# Mutations in a minibinder against a bacterial methylated-DNA--[protein]-cysteine S-methyltransferase

Target sequence: MPVQAPTPLGEQHAASGYALFPTAIGHCGIAWQGALLVGVQLPEDTGEAQTRARMQRRFPQLAECAMPPQVAAWAARVVATLQGARDDLCDVPLALDTVPPFNARVYALARRIPPGKTMTYGEMAAQLGEPGAARAVGQALGHNPFAPVVPCHRILAANGKTGGFSAGGGAATKMRMLDIEGAFAHDTLALFAPRD

Starting binder sequence: NEEEDNEDNKEDIEDFYKEYKKKAKSKEEKKLYLRVAFFMYLRRYKYIRDKVEKGETTPKHLEKKLENLSLVGKIIKEIVEDIKK

The two are predicted to dock like this:
């Protein structure tokens, strides 16, 4: 039990803050205000110090502090999903008032894509009632402050391209998350399914 | 516009290959890239098939898209050979 763990105000006043936590793909960051998640940071390829620097840049008014129990539970669910747990995280409360209304609609639809499944940008635009808005959907997903709770890695170009993922990890991170979820095996298995 | 967003972009295939050569060191990493390459192949094939079925392509565009599909196939073959070592 760490004796210096209490900045007692942090634990007692964990109304807002950020923290880092390790996952199978590296150190992630999580930020909260009140009962809402305000951001998640996927790891960079350089480790914990880089994730901390990104959190400080994104949330200059938040201090690093111990996670409240509810935030720790959210982080544990992220850890588990990055180890293959089938958890869609769709009930984690997000600070959606901080994003443009169109982006909020995109994120709500993205959250309905289960682990291991994917959707194209065009399909998402069509489901939003805005066929032809694939570029705008891509821009909204590129600004996603909540990856992987909003699972932008599950939205792909129709050709299967995984590059251009902007949530901090790039194409390799997107590929790793989809692979953990079994997304590539599903399509491959369908190709080689028995005929007869 | 949809043509300019060309889901069959050769540069994307080449970037994937460069990343493979740079980052896939272990047999398990190479197997990850093989799964992704197969995924790319199947999605590109499906796109071509759908365009042909809808009559939404020309012989010249079809030839270009098939050339790109063949390039993905060559990358798959190379990855398979690399794993077999």
């Amino acid at each position: 039990m760490p004796v210096q763990a209490p900045t007692p105000l942090g634990e007692q006043h964990a109304a807002s803050g950020y923290a880092l936590f390790p996952t199978a793909i590296g150190h992630c960051g999580i930020a909260w205000q009140g009962a809402l998640l305000v951001g998640v940071q996927l790891p960079e390829d350089t480790g914990e110090a880089q994730t901390r620097a990104r959190m400080q840049r994104r949330f200059p008014q938040l201090a690093e502090c111990a996670m409240p129990p509810q935030v720790a539970a959210w982080a544990a669910r992220v850890v588990a999903t990055l180890q293959g747990a089938r958890d869609d995280l769709c009930d984690v409360p997000l600070a959606l008032d901080t994003v443009p209304p169109f982006n909020a609609r995109v994120y709500a639809l993205a959250r309905r894509i289960p682990p291991g499944k994917t959707m194209t940008y065009g399909e998402m635009a069509a489901q939003l009632g805005e066929p032809g808005a694939a570029r705008a959907v891509g821009q909204a997903l590129g600004h996603n402050p909540f990856a992987p709770v909003v699972p932008c890695h599950r939205i792909l170009a129709a050709n299967g391209k995984t590059g251009g993922f902007s949530a901090g990890g790039g194409a390799a991170t997107k590929m790793r998350m989809l692979d953990i979820e079994g997304a590539f095996a599903h399509d491959t298995l369908a190709l080689f399914a028995p005929r007869d | 516009n949809e043509e300019e967003d060309n889901e069959d972009n050769k540069e994307d295939i080449e970037d994937f290959y460069k990343e493979y050569k740079k980052k896939a060191k272990s047999k398990e990493e190479k197997k990850l890239y093989l799964r992704v390459a197969f995924f790319m192949y199947l999605r590109r094939y499906k796109y071509i098939r759908d365009k042909v079925e809808k009559g939404e392509t020309t012989p010249k565009h079809l030839e270009k898209k098939l050339e790109n599909l063949s390039l993905v196939g060559k990358i798959i073959k190379e990855i398979v050979e690399d794993i077999k070592k």

All structures and binding outcomes described here were computed, not measured.

1. The first candidate carried L42T, in the binder's second helix, where the leucine lay against target L191. Predicted binding strength seemed level with that of the starting design, which remained the baseline. The threonine found no steady partner, while binder L32 picked up target R176. The contact between the leucines was probably contributing little.

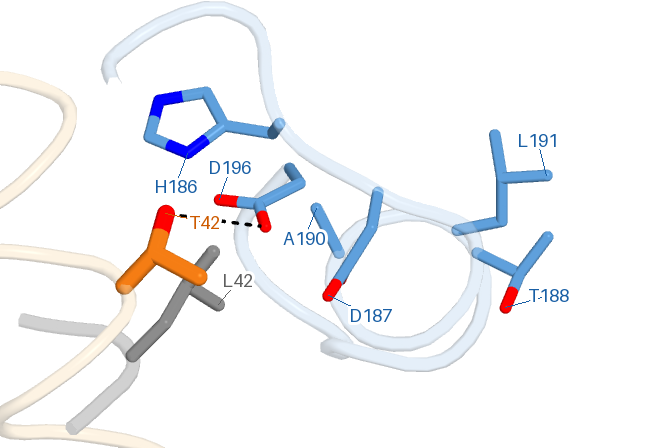
L42T near target D187, T188 and L191, with the old side chain in gray, the new one in orange and target residues in blue. Here and below, any dashes link polar atoms that lie close in one sampled model; the description keeps to bonds found in a majority of the models.

2. R43I, one position along, replaced an arginine that hydrogen-bonded to the backbone of target A158 and leaned on N159 and G160. Carrying it, the binder was expected to attach about as firmly. The pose shifted, the isoleucine only grazed target L191, and binder L42 met target T188, a rearrangement that may have offset the lost hydrogen bond.

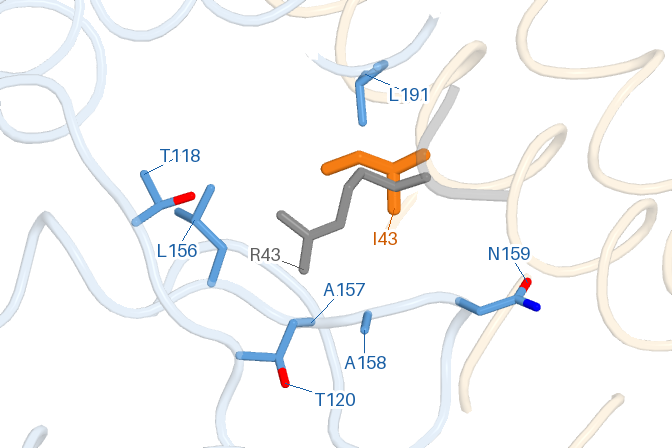
R43I with target A158, N159 and L191.

3. L42F put an aromatic ring in place of the leucine touching target L191. In the prediction, binding held about steady. The ring made no lasting contact, although binder F38 reached target T188. Again, this pose seemed to depend little on side chain 42.

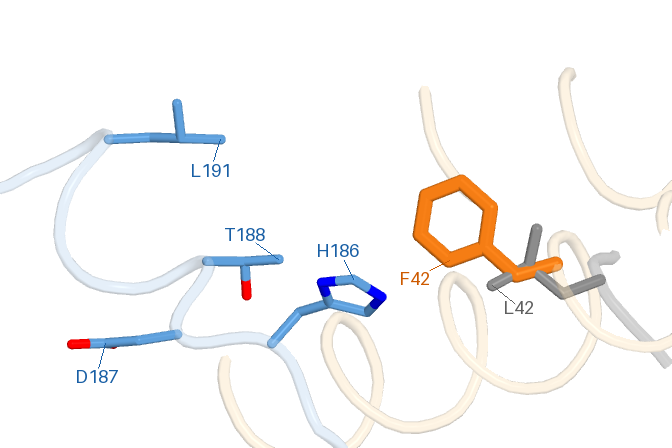
L42F with target D187, T188 and L191.

4. L32N changed a leucine early in the second helix that rested against target D179. It amounted to a large downgrade in predicted binding. The binder could no longer be placed on the target with confidence, so there were no new contacts to read. Asparagine is close to leucine in size but polar, which suggested that this position needed nonpolar surface.

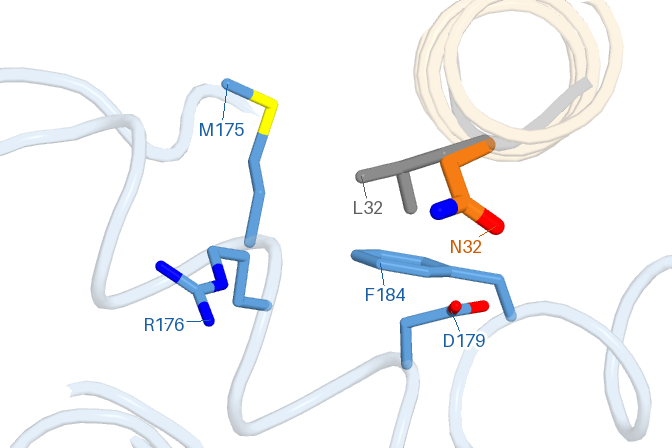
L32N, laid onto the baseline's pose, with target M175, R176, D179 and F184.

5. D5Q removed a negative charge near the start of the first helix, where the aspartate only brushed target R135. Modelled binding appeared on a par with the baseline's. The glutamine was just as marginal a neighbour of that arginine, so the charge had probably been too loosely engaged to matter.

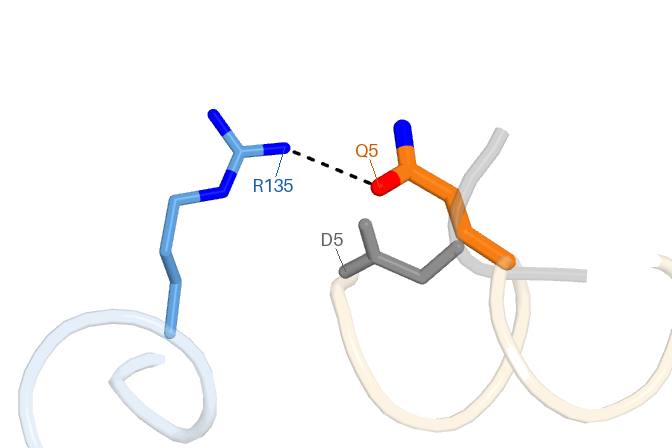
D5Q beside target R135.

6. N9F/F38Q altered both helices: N9 had no settled contact, and F38 merely skimmed target T188 and F192. With this pair the binder was predicted to attach more firmly, and it became the baseline. In a shifted pose, F9 lay against target G160 and K161, while Q38 had no steady partner. Binder D12 traded its salt bridge with target K161 for hydrogen bonds to the backbone and side chain of T162. Binder M40 also reached target T162, and binder R43 left target G160. A flat ring plausibly suited the exposed glycine backbone and the lysine's aliphatic stem, but this candidate could not separate the mutations' effects.

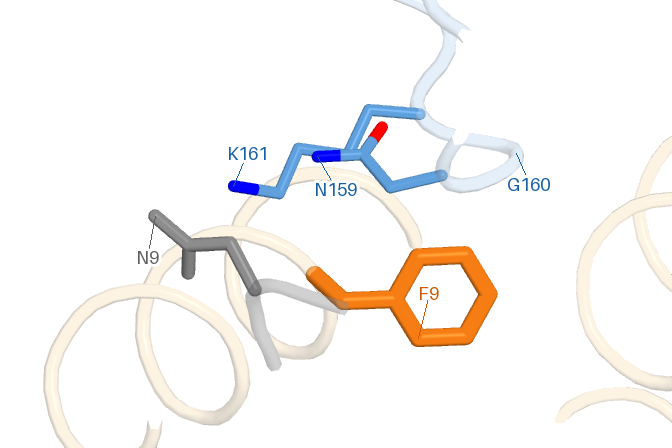
N9F with target N159, G160 and K161.

7. F9R exchanged the ring lying on target G160 and K161 for a flexible, positive side chain. Computed binding worsened, and F9 stayed. The arginine settled on nothing and the pose moved. Binder D12 returned to its salt bridge with target K161, and both it and binder M40 lost target T162. Since Q38 was unchanged, this argued that the phenylalanine itself mattered, perhaps by seating the first helix on this loop.

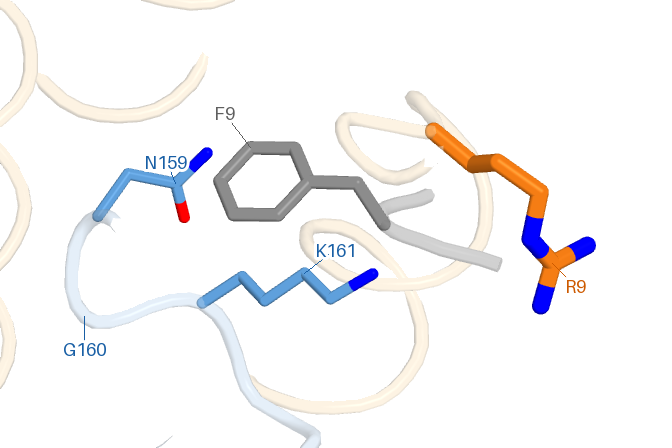
F9R with target N159, G160 and K161.

8. K23S/V36N replaced a first-helix lysine salt-bridged to target D45 and a second-helix valine nestled against target M175 and F184. The pair was a severe downgrade to modelled binding. S23 lost the bridge, N36 kept the valine's neighbours, and binder M40 came off target T162. Burying an amide among hydrophobic side chains is usually costly, but the missing salt bridge could also have been responsible.

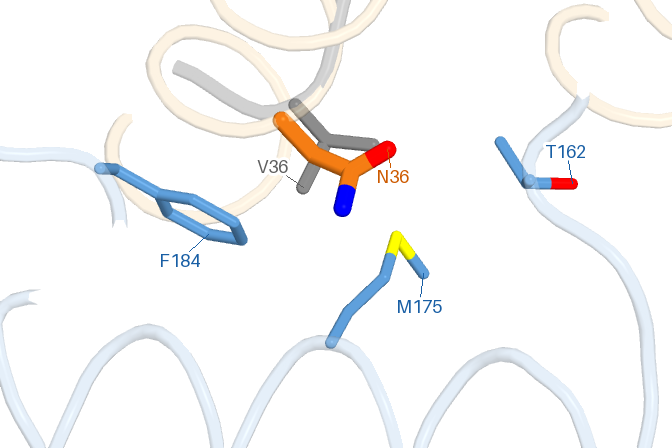
V36N with target T162, M175 and F184.

9. E19W changed a first-helix glutamate that had only glancing contact with target A172 and M175. Predicted binding strength came out higher than the baseline's, and the mutation was carried forward. The indole spread across target F165, S166, G169 and A172. One turn away, binder D15 met target F165 and hydrogen-bonded to the backbone there and at S166. The gain could have come from the new packing, those hydrogen bonds, or the removal of a poorly placed glutamate.

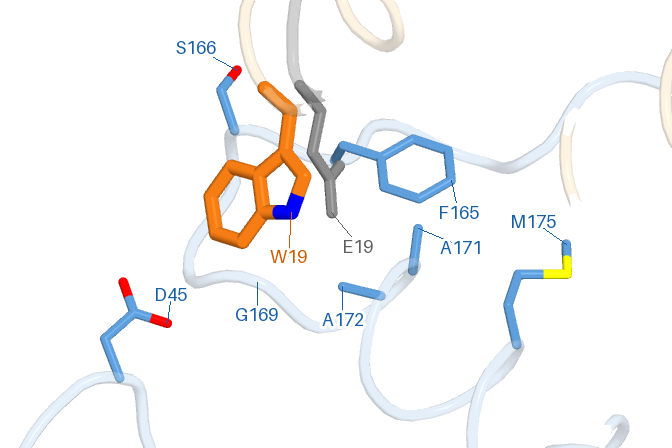
E19W with target F165, S166, G169 and A172.

10. V36Y greatly enlarged the valine, which by now touched target F165, M175 and F184. The binder was expected to hold on with about equal firmness, and V36 was kept. Tyrosine retained those partners and added target T162, but binder D15 lost its backbone hydrogen bonds to target F165 and S166. The ring apparently fitted, with gains and losses roughly cancelling.

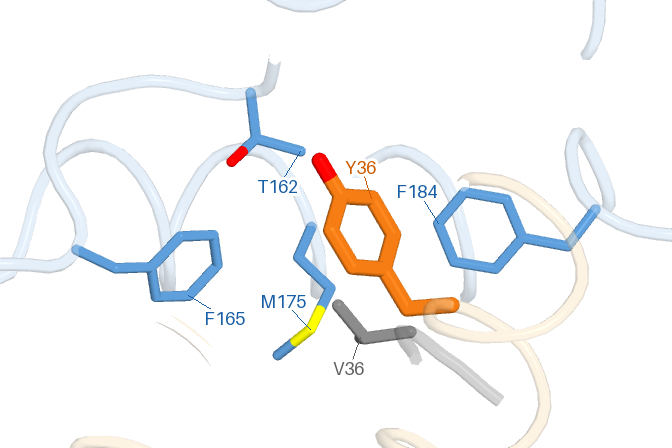
V36Y with target T162, F165, M175 and F184.

11. R43K kept the charge of an arginine that, in this baseline, touched target L156, hydrogen-bonded to the A157 backbone and formed a salt bridge with D187. Binding weakened in the prediction. Lysine made none of those interactions, only skirting target A158 and G160, and binder F39 lost target M175 and D187. The longer, forked arginine probably suited this pose better, although it had been replaceable in the starting design.

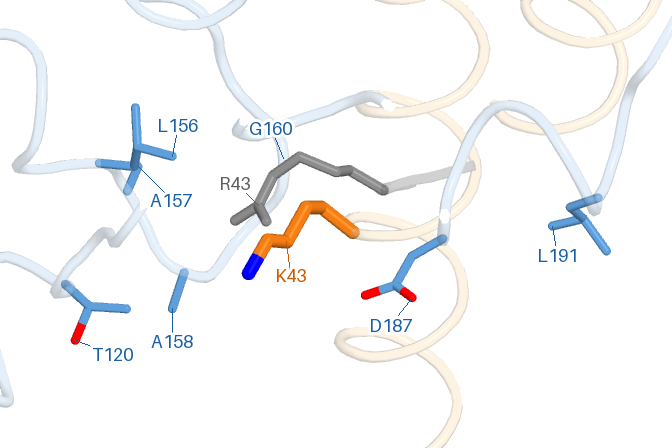
R43K with target L156, A157, A158, G160 and D187.

12. F16I substituted a branched aliphatic side chain for the first-helix phenylalanine that sat against target F165. This counted as a major downgrade to computed binding. Isoleucine still touched target F165 and added T162, yet binder D15 lost its hydrogen bonds to the target backbone, and binder D5 its salt bridge with target K161. Ring-to-ring packing may have held the helix in a way that isoleucine could not.

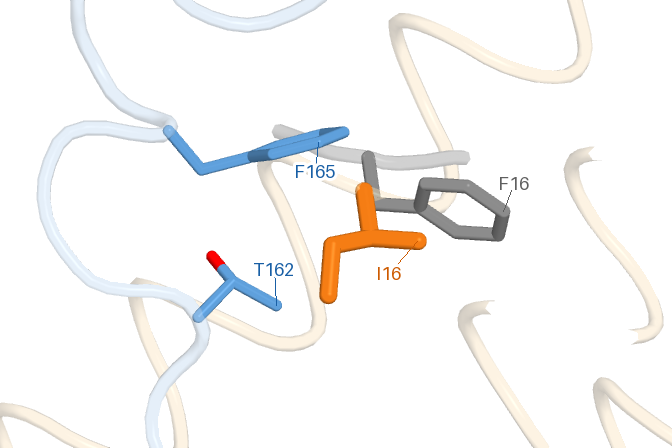
F16I with target T162 and F165.

13. F16I/R35H combined the same mutation beside target F165 with replacement of a second-helix arginine that was salt-bridged to target D179 and leaned on F184. Modelled binding strength looked far lower than the baseline's. I16 now touched only target T162, and binder D15 again lost its backbone hydrogen bonds. H35 kept the arginine's partners, with a hydrogen bond in place of the bridge. Because F16I alone had caused a large drop, the histidine's share could not be judged.

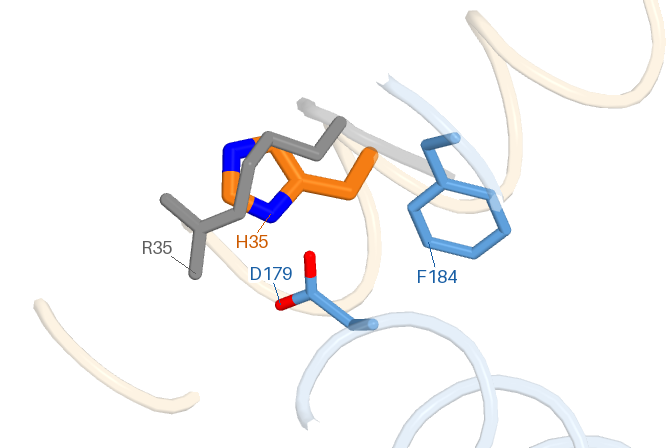
R35H with target D179 and F184.

14. L32F enlarged the leucine that lay along target R176 and D179. Carrying it, the binder was predicted to attach more firmly, and this became the baseline. The ring kept those neighbours and extended to target M175. Binder E29 gained a salt bridge with target R176, while binder R43 lost its bridge with target D187. Broader nonpolar coverage of this target helix was the likely benefit, consistent with the poor showing of asparagine here.

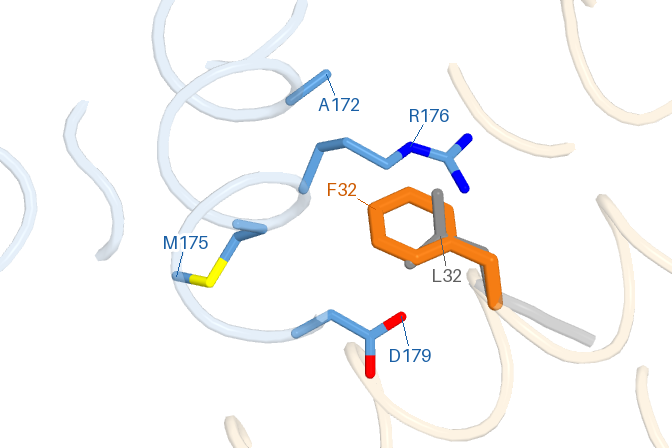
L32F with target M175, R176 and D179.

15. F32Y added a hydroxyl to the ring covering target M175, R176 and D179. Computed binding was essentially unchanged, so F32 remained. Tyrosine preserved the packing and hydrogen-bonded to the backbone of target R176, but farther along the helix, binder Y45 lost target L191, and binder R49 and E53 lost target R195. The shared ring seemed to be what counted.

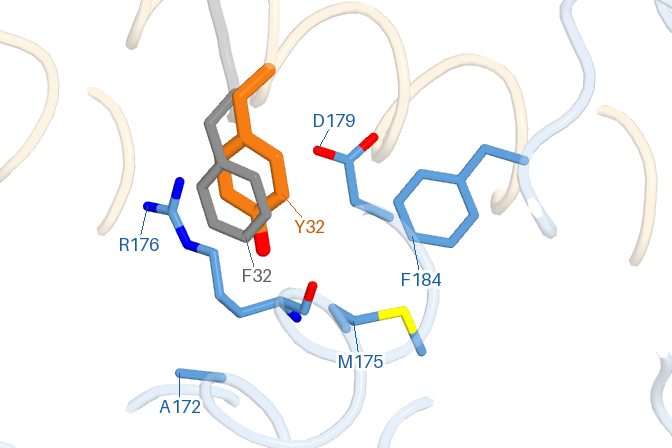
F32Y with target M175, R176 and D179.

16. W19D/L42T replaced the tryptophan spanning target F165, S166, G169 and A172, together with the leucine on target L191. The combination was roughly neutral for predicted binding and was not kept. D19 still touched target F165 and S166, while T42 met target D187, T188 and L189, hydrogen-bonding to the backbone of the last. Binder F32 and Y33 closed onto target F165, possibly compensating for the indole.

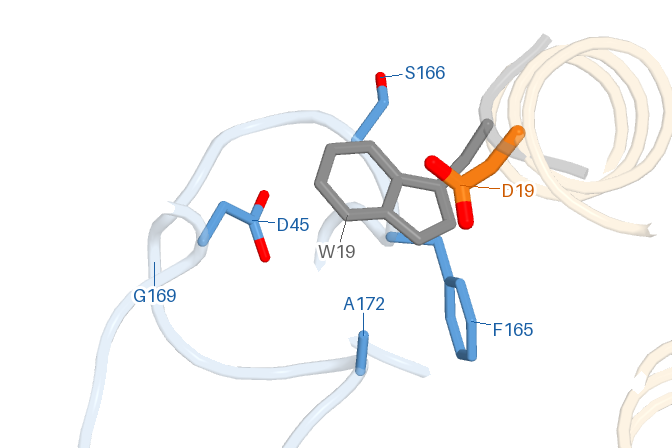
W19D, from the double mutant, with target F165, S166, G169 and A172.

17. W19D alone removed the same indole from target F165, S166, G169 and A172. Predicted binding strength again seemed level with the baseline's, and W19 stayed. The aspartate kept target F165 and S166, and binder F32 and Y33 once more moved onto target F165. Thus L42T had not been masking a loss, and the tryptophan appeared dispensable, at least with F32 present. The contacts did not settle why aspartate matched it when glutamate had not.

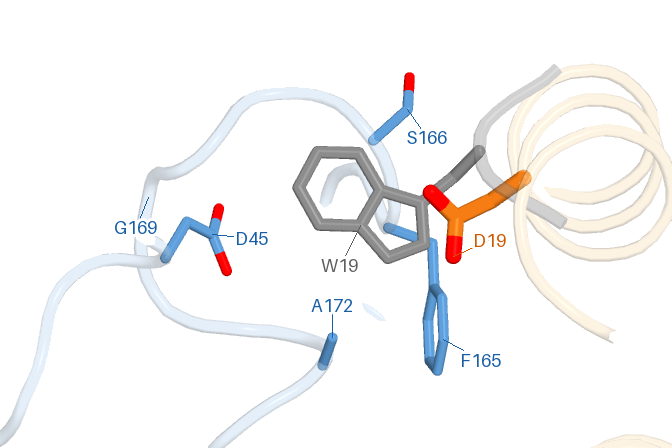
W19D with target F165, S166, G169 and A172.

18. V36M put a longer, flexible side chain where valine met target F165, M175 and F184. With it, the binder was expected to attach far less firmly. Methionine touched the same residues, while binder R49 and E53 parted from target R195. Those distant contacts had also been lost with F32Y at no evident cost, so the contacts did not explain the drop. Nor did size alone, since tyrosine had been tolerated at position 36.

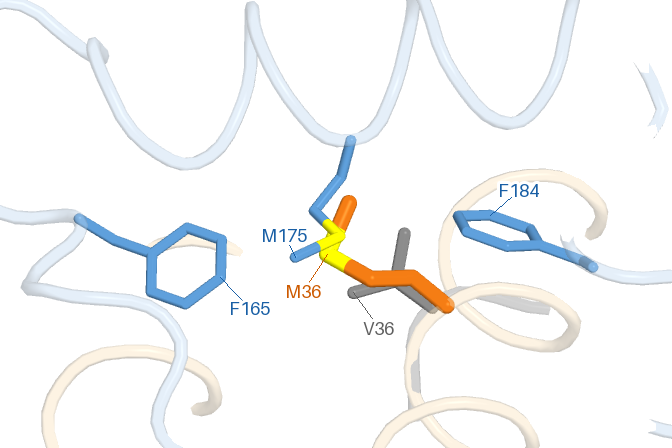
V36M with target F165, M175 and F184.

The best design overall was candidate 14, which carried N9F/E19W/L32F/F38Q and was predicted to bind far better than the start.

Final binder sequence: NEEEDNEDFKEDIEDFYKWYKKKAKSKEEKKFYLRVAQFMYLRRYKYIRDKVEKGETTPKHLEKKLENLSLVGKIIKEIVEDIKK

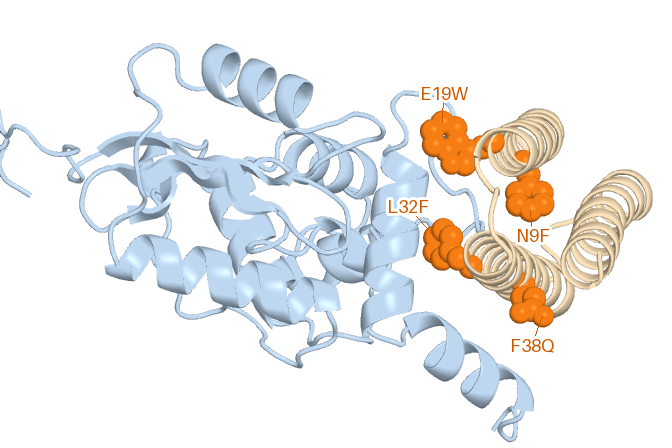
The whole final complex, with the target in pale blue, the binder in pale orange and the side chains that differ from the start as orange spheres.

Taken together, the predictions favored a binder that covered target F165, M175 and F184 with well-fitted nonpolar side chains, supplied here chiefly by binder F16, F32, V36 and F39. They preferred phenylalanine at binder position 16, phenylalanine or tyrosine at 32, and valine or tyrosine at 36. Phenylalanine was also favored at 9, beside target K161. Tryptophan at 19 improved on glutamate, although aspartate served about as well in the final background.

Around that core, the favored design used binder D12 and D15 to hydrogen-bond to the target loop from T162 to S166, and binder R43 to reach the backbone of target A157. Binder K23, E29 and R35 paired with target D45, R176 and D179, respectively, though none of these salt bridges was tested alone. Binder positions 5 and 42 tolerated the substitutions tried. The predictions argued most strongly against asparagine at 32, isoleucine at 16, methionine at 36 and the K23S/V36N pair, and also against arginine at 9 and lysine at 43.